Scientist: The target is a phage tail protein from Sphingomonadaceae, with this sequence: MTDATTIDLRTVTLDTPVMRGEQTIASLQVRKPHGGELRGLSLSALLNLEYVALETLLTRVTIPPLIKQEVASLDPSDLIQLGSEIMDFLLPKAAKEALSPNG

The starting minibinder is: NIIDEINRLERRREAIQKKIRYYQRLLRFLERAGDGDDDEDDALAAAFDELFGGGGDEAESRRLFISKVRIILRVFHKVHARLSRRIRRLRRAA

Structure prediction before any mutation:
């Protein structure tokens, strides 16, 4: 169970669940991308919530992993919520600590 | 049952409220830094200089990022409002 204890995970509850046949994905987790997973992706594109960059990264970092067709069918509000978690992972640690919702 | 659903929706709404507060703070910081107003958070300013590269088109990049943070806030406010309406309807039906 090493993955769960060492990985920062962000849970997103989907406003419109993803359907996989008869199964429903009502929430999923986003993990911090590794450097190799950013291959071919622009940090600027991710910070600007550009669709193609988000689609590519979300297939790599969601748990369970989404496929491109599922990302394409996400409700726009759910896509933006997932993108906000990716944006937050890309912010410097000092910025995230200074902006903690704990205050 | 209805009570479980209300509790689930309230937990979602609370999580959304925390996201709203977080991004509101980020937006305020980004807007104040653009105005040249603030000594309050040198660590935060240094972090964003690192993120934007500290030169060239930094002001343009910050403005664009502000616009994306505003989009994120708009989405979270809409989700919050929808959750509040659903909770109110379920409480009346209980």
């Amino acid at each position: 169970m090493t993955d769960a204890t060492t990985i920062d995970l962000r849970t997103v509850t989907l406003d419109t669940p993803v359907m996989r046949g008869e199964q429903t994905i009502a929430s999923l987790q986003v993990r911090k991308p590794h450097g190799g997973e950013l291959r071919g992706l622009s940090l600027s594109a991710l910070l600007n919530l550009e669709y193609v960059a988000l689609e590519t990264l979300l297939t790599r970092v969601t748990i369970p992993p989404l496929i491109k067709q599922e990302v394409a069918s996400l409700d726009p509000s759910d896509l933006i919520q997932l993108g906000s978690e990716i944006m937050d992972f890309l912010l410097p640690k000092a910025a995230k600590e200074a902006l903690s919702p704990n205050g | 049952n209805i009570i479980d659903e209300i509790n689930r929706l309230e937990r979602r709404r609370e999580a959304i409220q925390k996201k709203i507060r977080y991004y509101q703070r980020l937006l305020r910081f980004l807007e104040r830094a653009g105005d040249g107003d603030d000594d309050e958070d040198d660590a935060l300013a240094a972090a964003f200089d690192e993120l934007f590269g500290g030169g060239g088109d930094e002001a343009e990049s910050r403005r664009l990022f502000i616009s994306k943070v505003r989009i994120i806030l708009r989405v979270f406010h809409k989700v919050h409002a929808r959750l509040s309406r659903r909770i109110r309807r379920l409480r009346r039906a209980a």

All structures and outcomes here are computed predictions, with no experimental test behind them.

What happens when the binder takes the swaps D41F and R82Y?

Colleague: Predicted affinity falls sharply. Binder Asp41 has no stable partner on the target, but Arg82 forms a salt bridge with target Asp15, which neutral tyrosine cannot replace. That loss may contribute, though the mutant cannot be placed reliably on the target. The starting design remains the incumbent, the best so far and the base for further swaps.

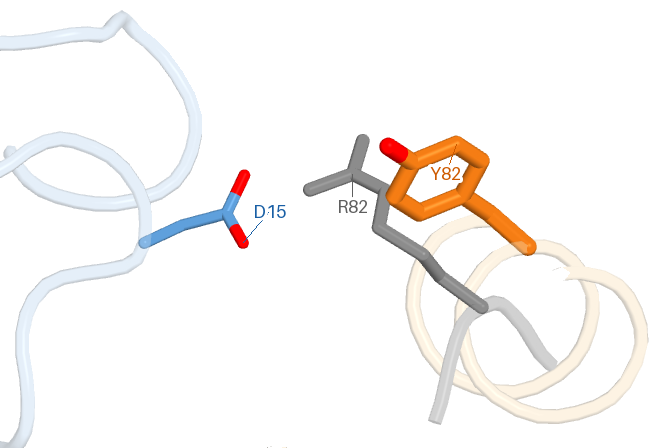
R82Y is shown near target Asp15, with the old side chain gray, the new one orange and the target's residues blue. Here and below, any dashes link polar atoms that lie close in one sampled model; some don't hold up in repeat predictions, and the text doesn't count them.

Scientist: What about Y23F with V75T?

Colleague: Predicted affinity rises, making this mutant the incumbent. Binder Phe23 still rests against target Ser84, giving up tyrosine's hydrogen bond to that residue's backbone. Thr75 keeps valine's contacts with target Ser77 and Ile80, and binder Lys68 gains target Leu49. Threonine's hydroxyl and methyl may suit that mixed polar and greasy spot, but neither swap can be credited alone.

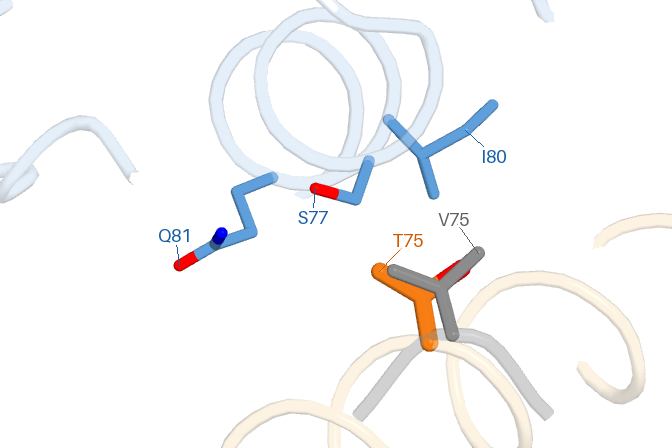
V75T is shown with target Ser77, Ile80 and Gln81.

Scientist: How do F29L and I71L fare?

Colleague: They bring a rise in predicted affinity, and both are carried forward. Binder Phe29 has no lasting contact, whereas Leu29 nestles against target Ala98 and Leu99. Leu71 meets target Ile80, as isoleucine does. Elsewhere, target Leu91 trades binder Phe48 for Phe65, binder Leu44 loses target Ala98, and binder Arg25 loses its hydrogen bond to the target's Leu99 backbone. The added nonpolar contact at 29 is a plausible benefit, though the swaps come together.

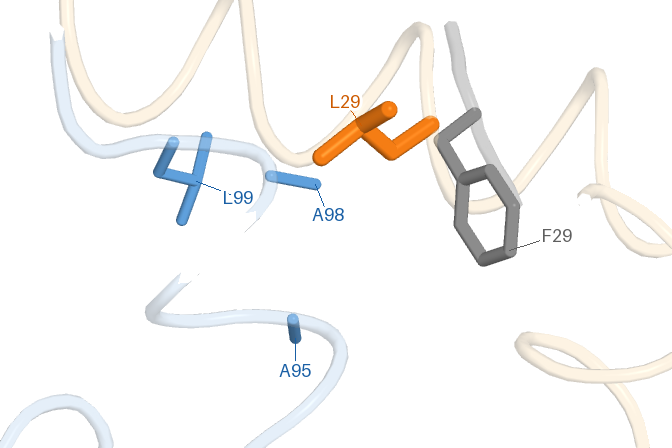
F29L is shown beside target Ala95, Ala98 and Leu99.

Scientist: And L26A together with I72V?

Colleague: Predicted affinity falls, so the incumbent stays. In the binder's first helix, Ala26 keeps target Leu99 but no longer reaches Leu91. In the third, Val72 keeps target Ser84 and Met87 but loses Leu49. Both swaps shorten a hydrophobic side chain, probably leaving the target's leucines less well covered.

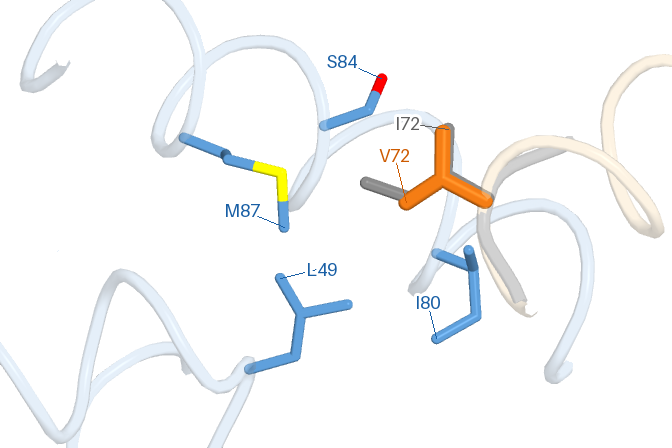
I72V is shown among target Leu49, Ile80, Ser84 and Met87.

Scientist: What do L44E and I72L do?

Colleague: There is a large fall in predicted affinity. Binder Leu44, in the second helix, lies against target Ala94 and Ala95, while glutamate finds no stable contact, perhaps because alanines offer its charge no partner. Leu72 retains target Leu49, Ser84 and Met87, although its different branching could still matter. Binder Arg25 regains its hydrogen bond to target Leu99 without rescuing the mutant.

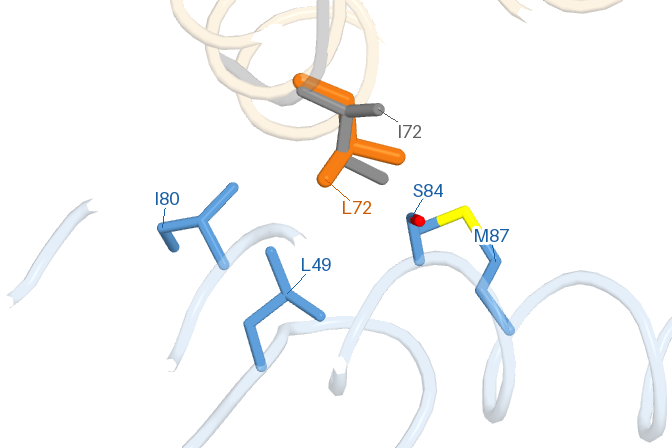
I72L is shown with target Leu49, Ile80, Ser84 and Met87.

Scientist: Suppose the swaps are R25W and L29I.

Colleague: Predicted affinity falls. Binder Arg25 only grazes target Leu99, whereas Trp25 hydrogen-bonds to its backbone and leans on both Leu99 and Pro101. However, Ile29 keeps target Leu99 while losing Ala98, and binder Phe48 loses target Ala95. The losses may outweigh what tryptophan adds, so a new contact alone is no assurance of improvement.

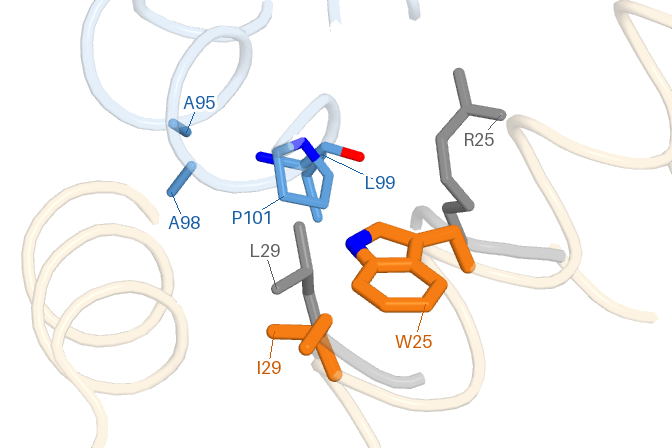
R25W and L29I are shown alongside target Ala95, Ala98, Leu99 and Pro101.

Scientist: What comes of L26R, V79T and R82H?

Colleague: Predicted affinity falls steeply, and no dependable bound arrangement emerges. In the incumbent, binder Leu26 touches target Leu91 and Leu99, Val79 skims target Asp15 and Gln81, and Arg82 pairs with target Asp15 and hydrogen-bonds to Ser77. Putting a charge among leucines and replacing a salt bridge partner with mostly neutral histidine could both hurt, but that inference rests on the old contacts alone.

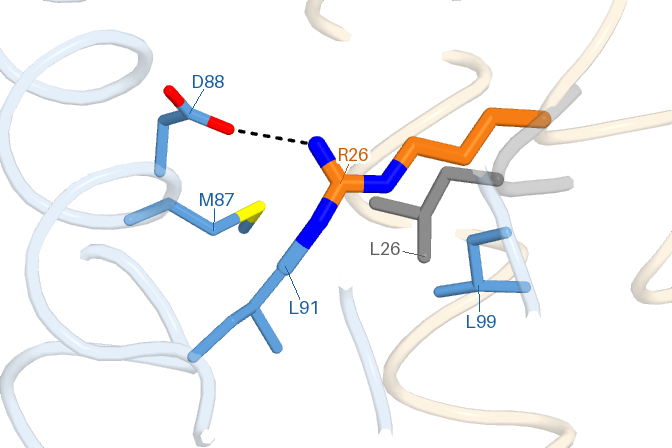
L26R is shown near target Met87, Asp88, Leu91 and Leu99.

Scientist: How about L26M, F52M and L71V?

Colleague: This mutant's predicted affinity falls. Binder Met26 keeps target Leu99 but loses Leu91, and Val71 scarcely reaches target Ile80. Met52 preserves phenylalanine's contacts with target Ser44 and Leu47. Binder Phe48, Phe65 and Phe76 also lose target Ala95, Leu91 and Ser84, respectively. All the replacements are hydrophobic, which suggests that shape and reach matter too.

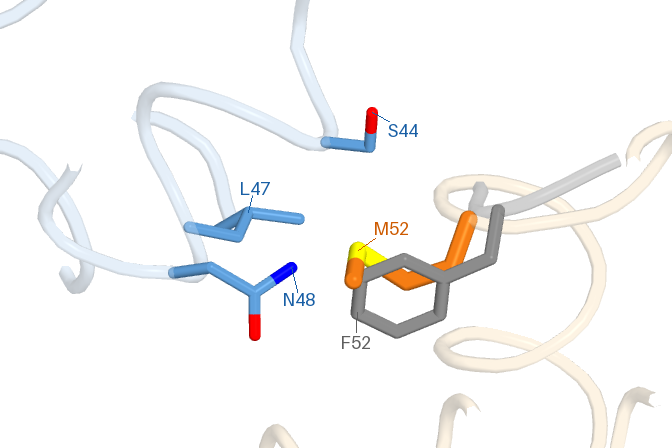
F52M is shown beside target Ser44, Leu47 and Asn48.

Scientist: What is the result of R12Q with T75F?

Colleague: Predicted affinity falls a long way. Binder Arg12 lies against target Thr13, hydrogen-bonds to its backbone and forms a salt bridge with Asp15. The shorter, neutral glutamine merely brushes Thr13. Phe75 still contacts target Ser77 and Ile80, so the visible loss is at 12, although a bulky ring replacing threonine may carry its own cost.

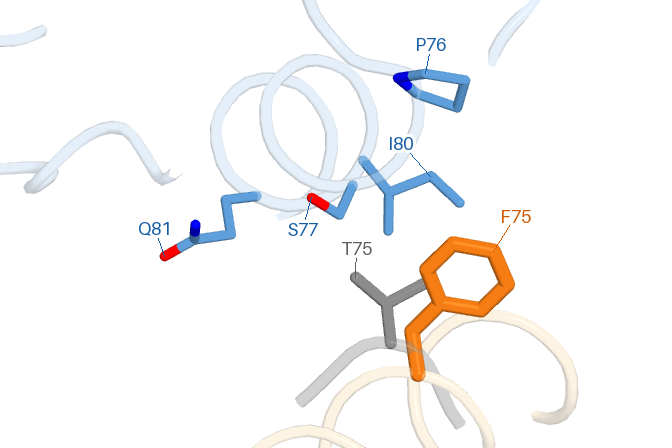
T75F is shown with target Pro76, Ser77, Ile80 and Gln81.

Scientist: And the combination F48H, L51M and K68L?

Colleague: It brings a steep fall in predicted affinity. Binder Phe48 covers target Pro92 and Ala95, while the more polar histidine holds neither. Met51 keeps target Pro92 but loses Leu47. Leu68 keeps target Leu49 and exchanges Asn48 for Met87, and binder Leu64 loses Asn48 as well. Gains by binder Arg25 and Ile72 apparently cannot offset the thinner nonpolar contact along the second helix.

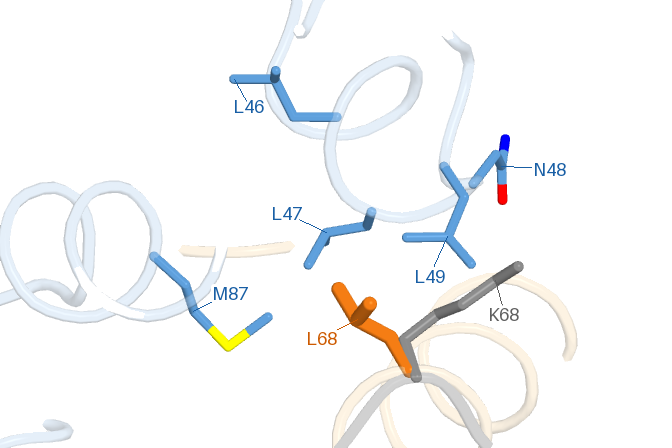
K68L is shown among target Leu46, Leu47, Asn48, Leu49 and Met87.

Scientist: Where do R12K, L29I and L71H lead?

Colleague: Predicted affinity falls sharply. Binder Lys12 preserves the salt bridge to target Asp15 but loses arginine's hold on Thr13, so charge reproduces only part of arginine's role. His71 hardly meets target Ile80, although binder Ile72 picks it up. Ile29 retains both target Ala98 and Leu99 this time, leaving the changes at 12 and 71 as the more visible suspects.

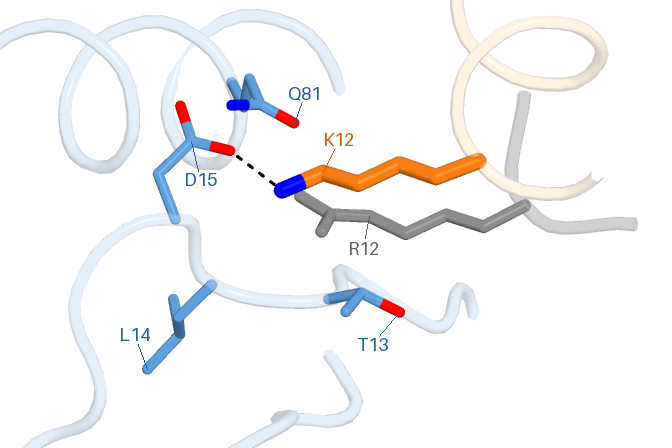
R12K is shown near target Thr13, Leu14, Asp15 and Gln81.

Scientist: What about R12Q, L26Y and F65Y?

Colleague: Predicted affinity falls. Binder Gln12 touches target Thr13 but lacks both the backbone hydrogen bond and the salt bridge to Asp15. Tyr26 maintains contact with target Leu91 and Leu99, while Tyr65 keeps target Leu47 and Met87 but loses Leu91. Its hydroxyl may be awkward in that oily patch, though the losses at 12 could also explain the result.

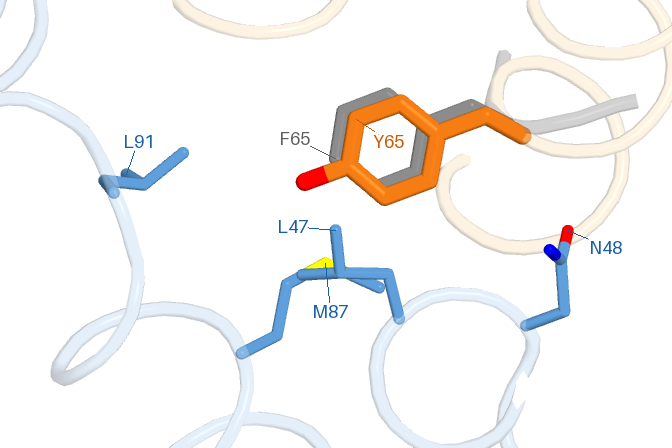
F65Y is shown with target Leu47, Asn48, Met87 and Leu91.

Scientist: How does the binder respond to Y22P and F65I?

Colleague: Its predicted affinity falls heavily. Binder Tyr22 hydrogen-bonds to target Asp88 and lies against both Asp88 and Leu99. Proline leaves only a glancing touch on Leu99 and may distort the first helix. Ile65 sustains none of phenylalanine's contacts with target Leu47, Met87 and Leu91, and binder Phe48 loses target Ala95. Binder Lys19 is no longer near the like charge of target Arg10, but any relief seems too small to compensate.

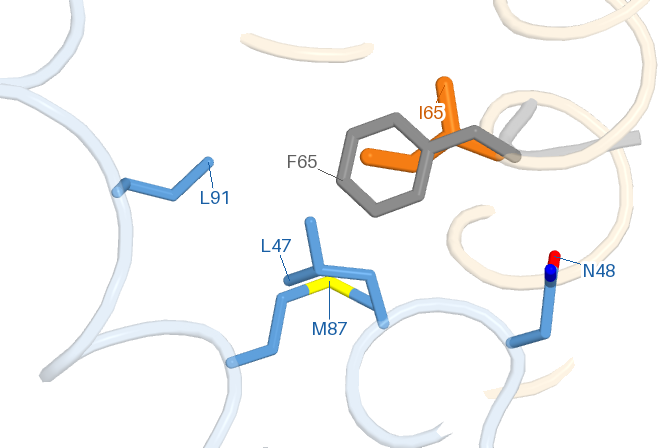
F65I is shown beside target Leu47, Asn48, Met87 and Leu91.

Scientist: What happens with F23M and L71Q?

Colleague: The fall in predicted affinity is large. Binder Phe23 rests on target Ser84, whereas methionine only skims Ser84 and Met87. Polar Gln71 gives up leucine's contact with target Ile80. Binder Ile72 gains Ile80, but binder Leu64 and Phe76 lose target Asn48 and Ser84, respectively. A rigid ring at 23 and a nonpolar side chain at 71 may help seat the neighboring residues.

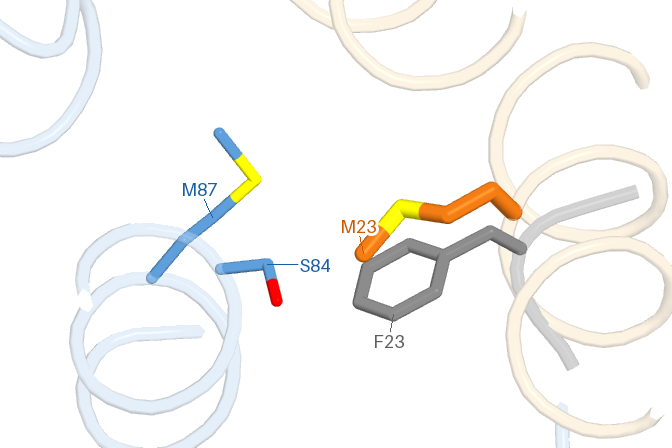
F23M is shown with target Ser84 and Met87.

Scientist: And D39P, F52L and R62M?

Colleague: Predicted affinity rises, and this mutant becomes the incumbent. Binder positions 39 and 62 have no persistent target contact before or after. Leu52 keeps target Leu47 and lets go of Ser44, while target Leu91 passes from binder Phe65 back to Phe48. These contacts do not explain the gain. An effect on the binder's own fold is possible, but no swap is isolated.

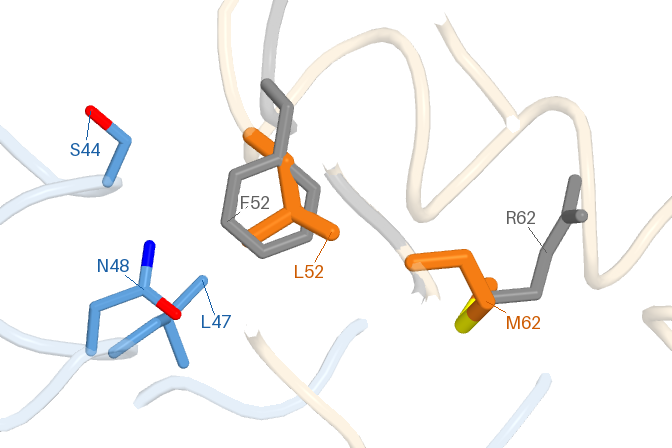
F52L and R62M are shown with target Ser44, Leu47 and Asn48.

Scientist: What do K18R, G54P and L64Q give?

Colleague: Predicted affinity is essentially unchanged, so the incumbent stays. Binder position 18 in the first helix and position 54 in a loop make no consistent target contact in either form. Gln64 meets target Asn48 as leucine does, suggesting that this polar neighbor accepts either kind of side chain.

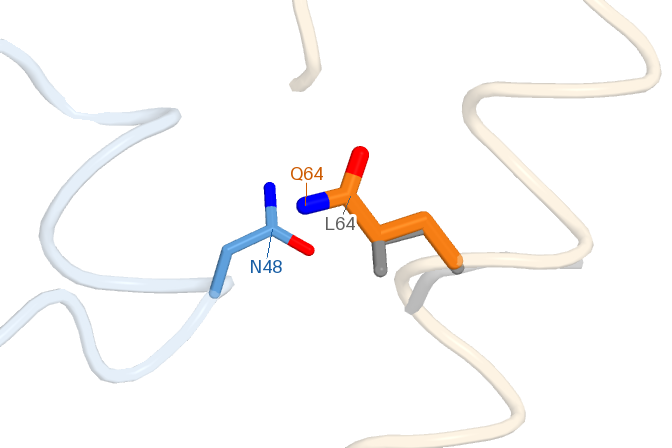
L64Q is shown next to target Asn48.

Scientist: How do F65W and I72M turn out?

Colleague: Predicted affinity falls greatly. Binder Trp65 adds target Leu43 and Leu91 to Leu47 and Met87, while Met72 keeps target Leu49 and Met87 but loses Ser84. Binder Leu52 and Leu64 lose target Leu47 and Asn48, respectively. Binder Arg12 stops resting on target Thr13 and gains hydrogen bonds to Ser77 and a salt bridge with Asp78. Such distant changes suggest that the new side chains shift the whole binder into a less favorable position.

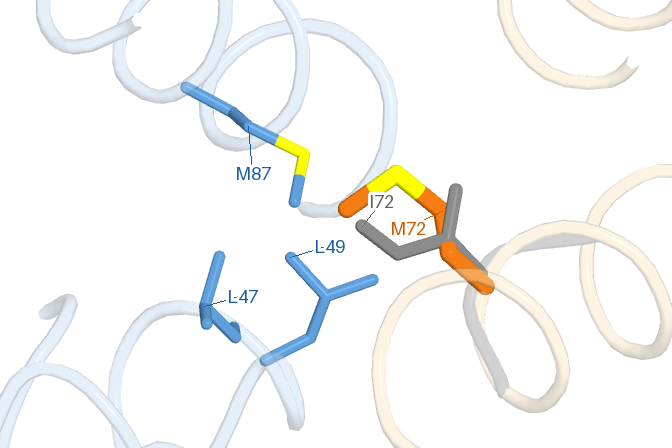
I72M is shown near target Leu47, Leu49 and Met87, with the old binder laid onto the new pose.

Scientist: Which design comes out best overall?

Colleague: The one carrying Y23F, F29L, D39P, F52L, R62M, I71L and V75T. Its predicted affinity is far above that of the start, and its interface is modelled with confidence. Its sequence is: NIIDEINRLERRREAIQKKIRYFQRLLRLLERAGDGDDPEDDALAAAFDELLGGGGDEAESMRLFISKVRLILRTFHKVHARLSRRIRRLRRAA

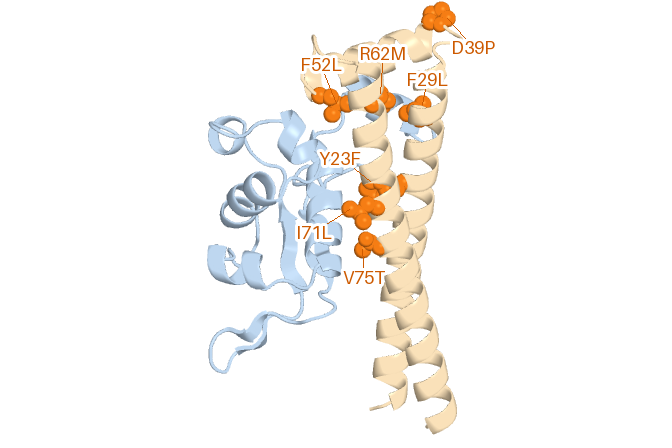
The whole final complex is shown with the target pale blue, the binder pale orange and the side chains that differ from the start as orange spheres.

Scientist: So what does this target want from a binder?

Colleague: The predictions favor a closely fitted hydrophobic face with a few polar anchors, though every mutant combines swaps, so individual preferences are inferences. Binder Leu26, Leu29, Leu44 and Phe48 cover the target's nonpolar residues from Leu91 to Leu99. Binder Leu51, Leu52, Phe65 and Ile72 share the patch of target Leu47, Leu49 and Met87. Phenylalanines at 23 and 76 rest on target Ser84, while leucine at 71 and a small threonine at 75 meet target Ile80.

For anchors, the favored design has arginines at 12 and 82 facing target Asp15, lysine at 19 pairing with target Glu85, and tyrosine at 22 hydrogen-bonding to target Asp88. Binder positions 18, 54 and 64 appear more tolerant.

The predictions argue against replacing either arginine, putting proline at 22, or introducing charged or polar side chains at 26, 44, 48 or 71. They also disfavor shortening the residues at 26, 65, 71 or 72, reshaping Ile72, and adding bulk at 65 or 75. Side chains that fit their patch while leaving neighboring contacts intact seem to serve this target best.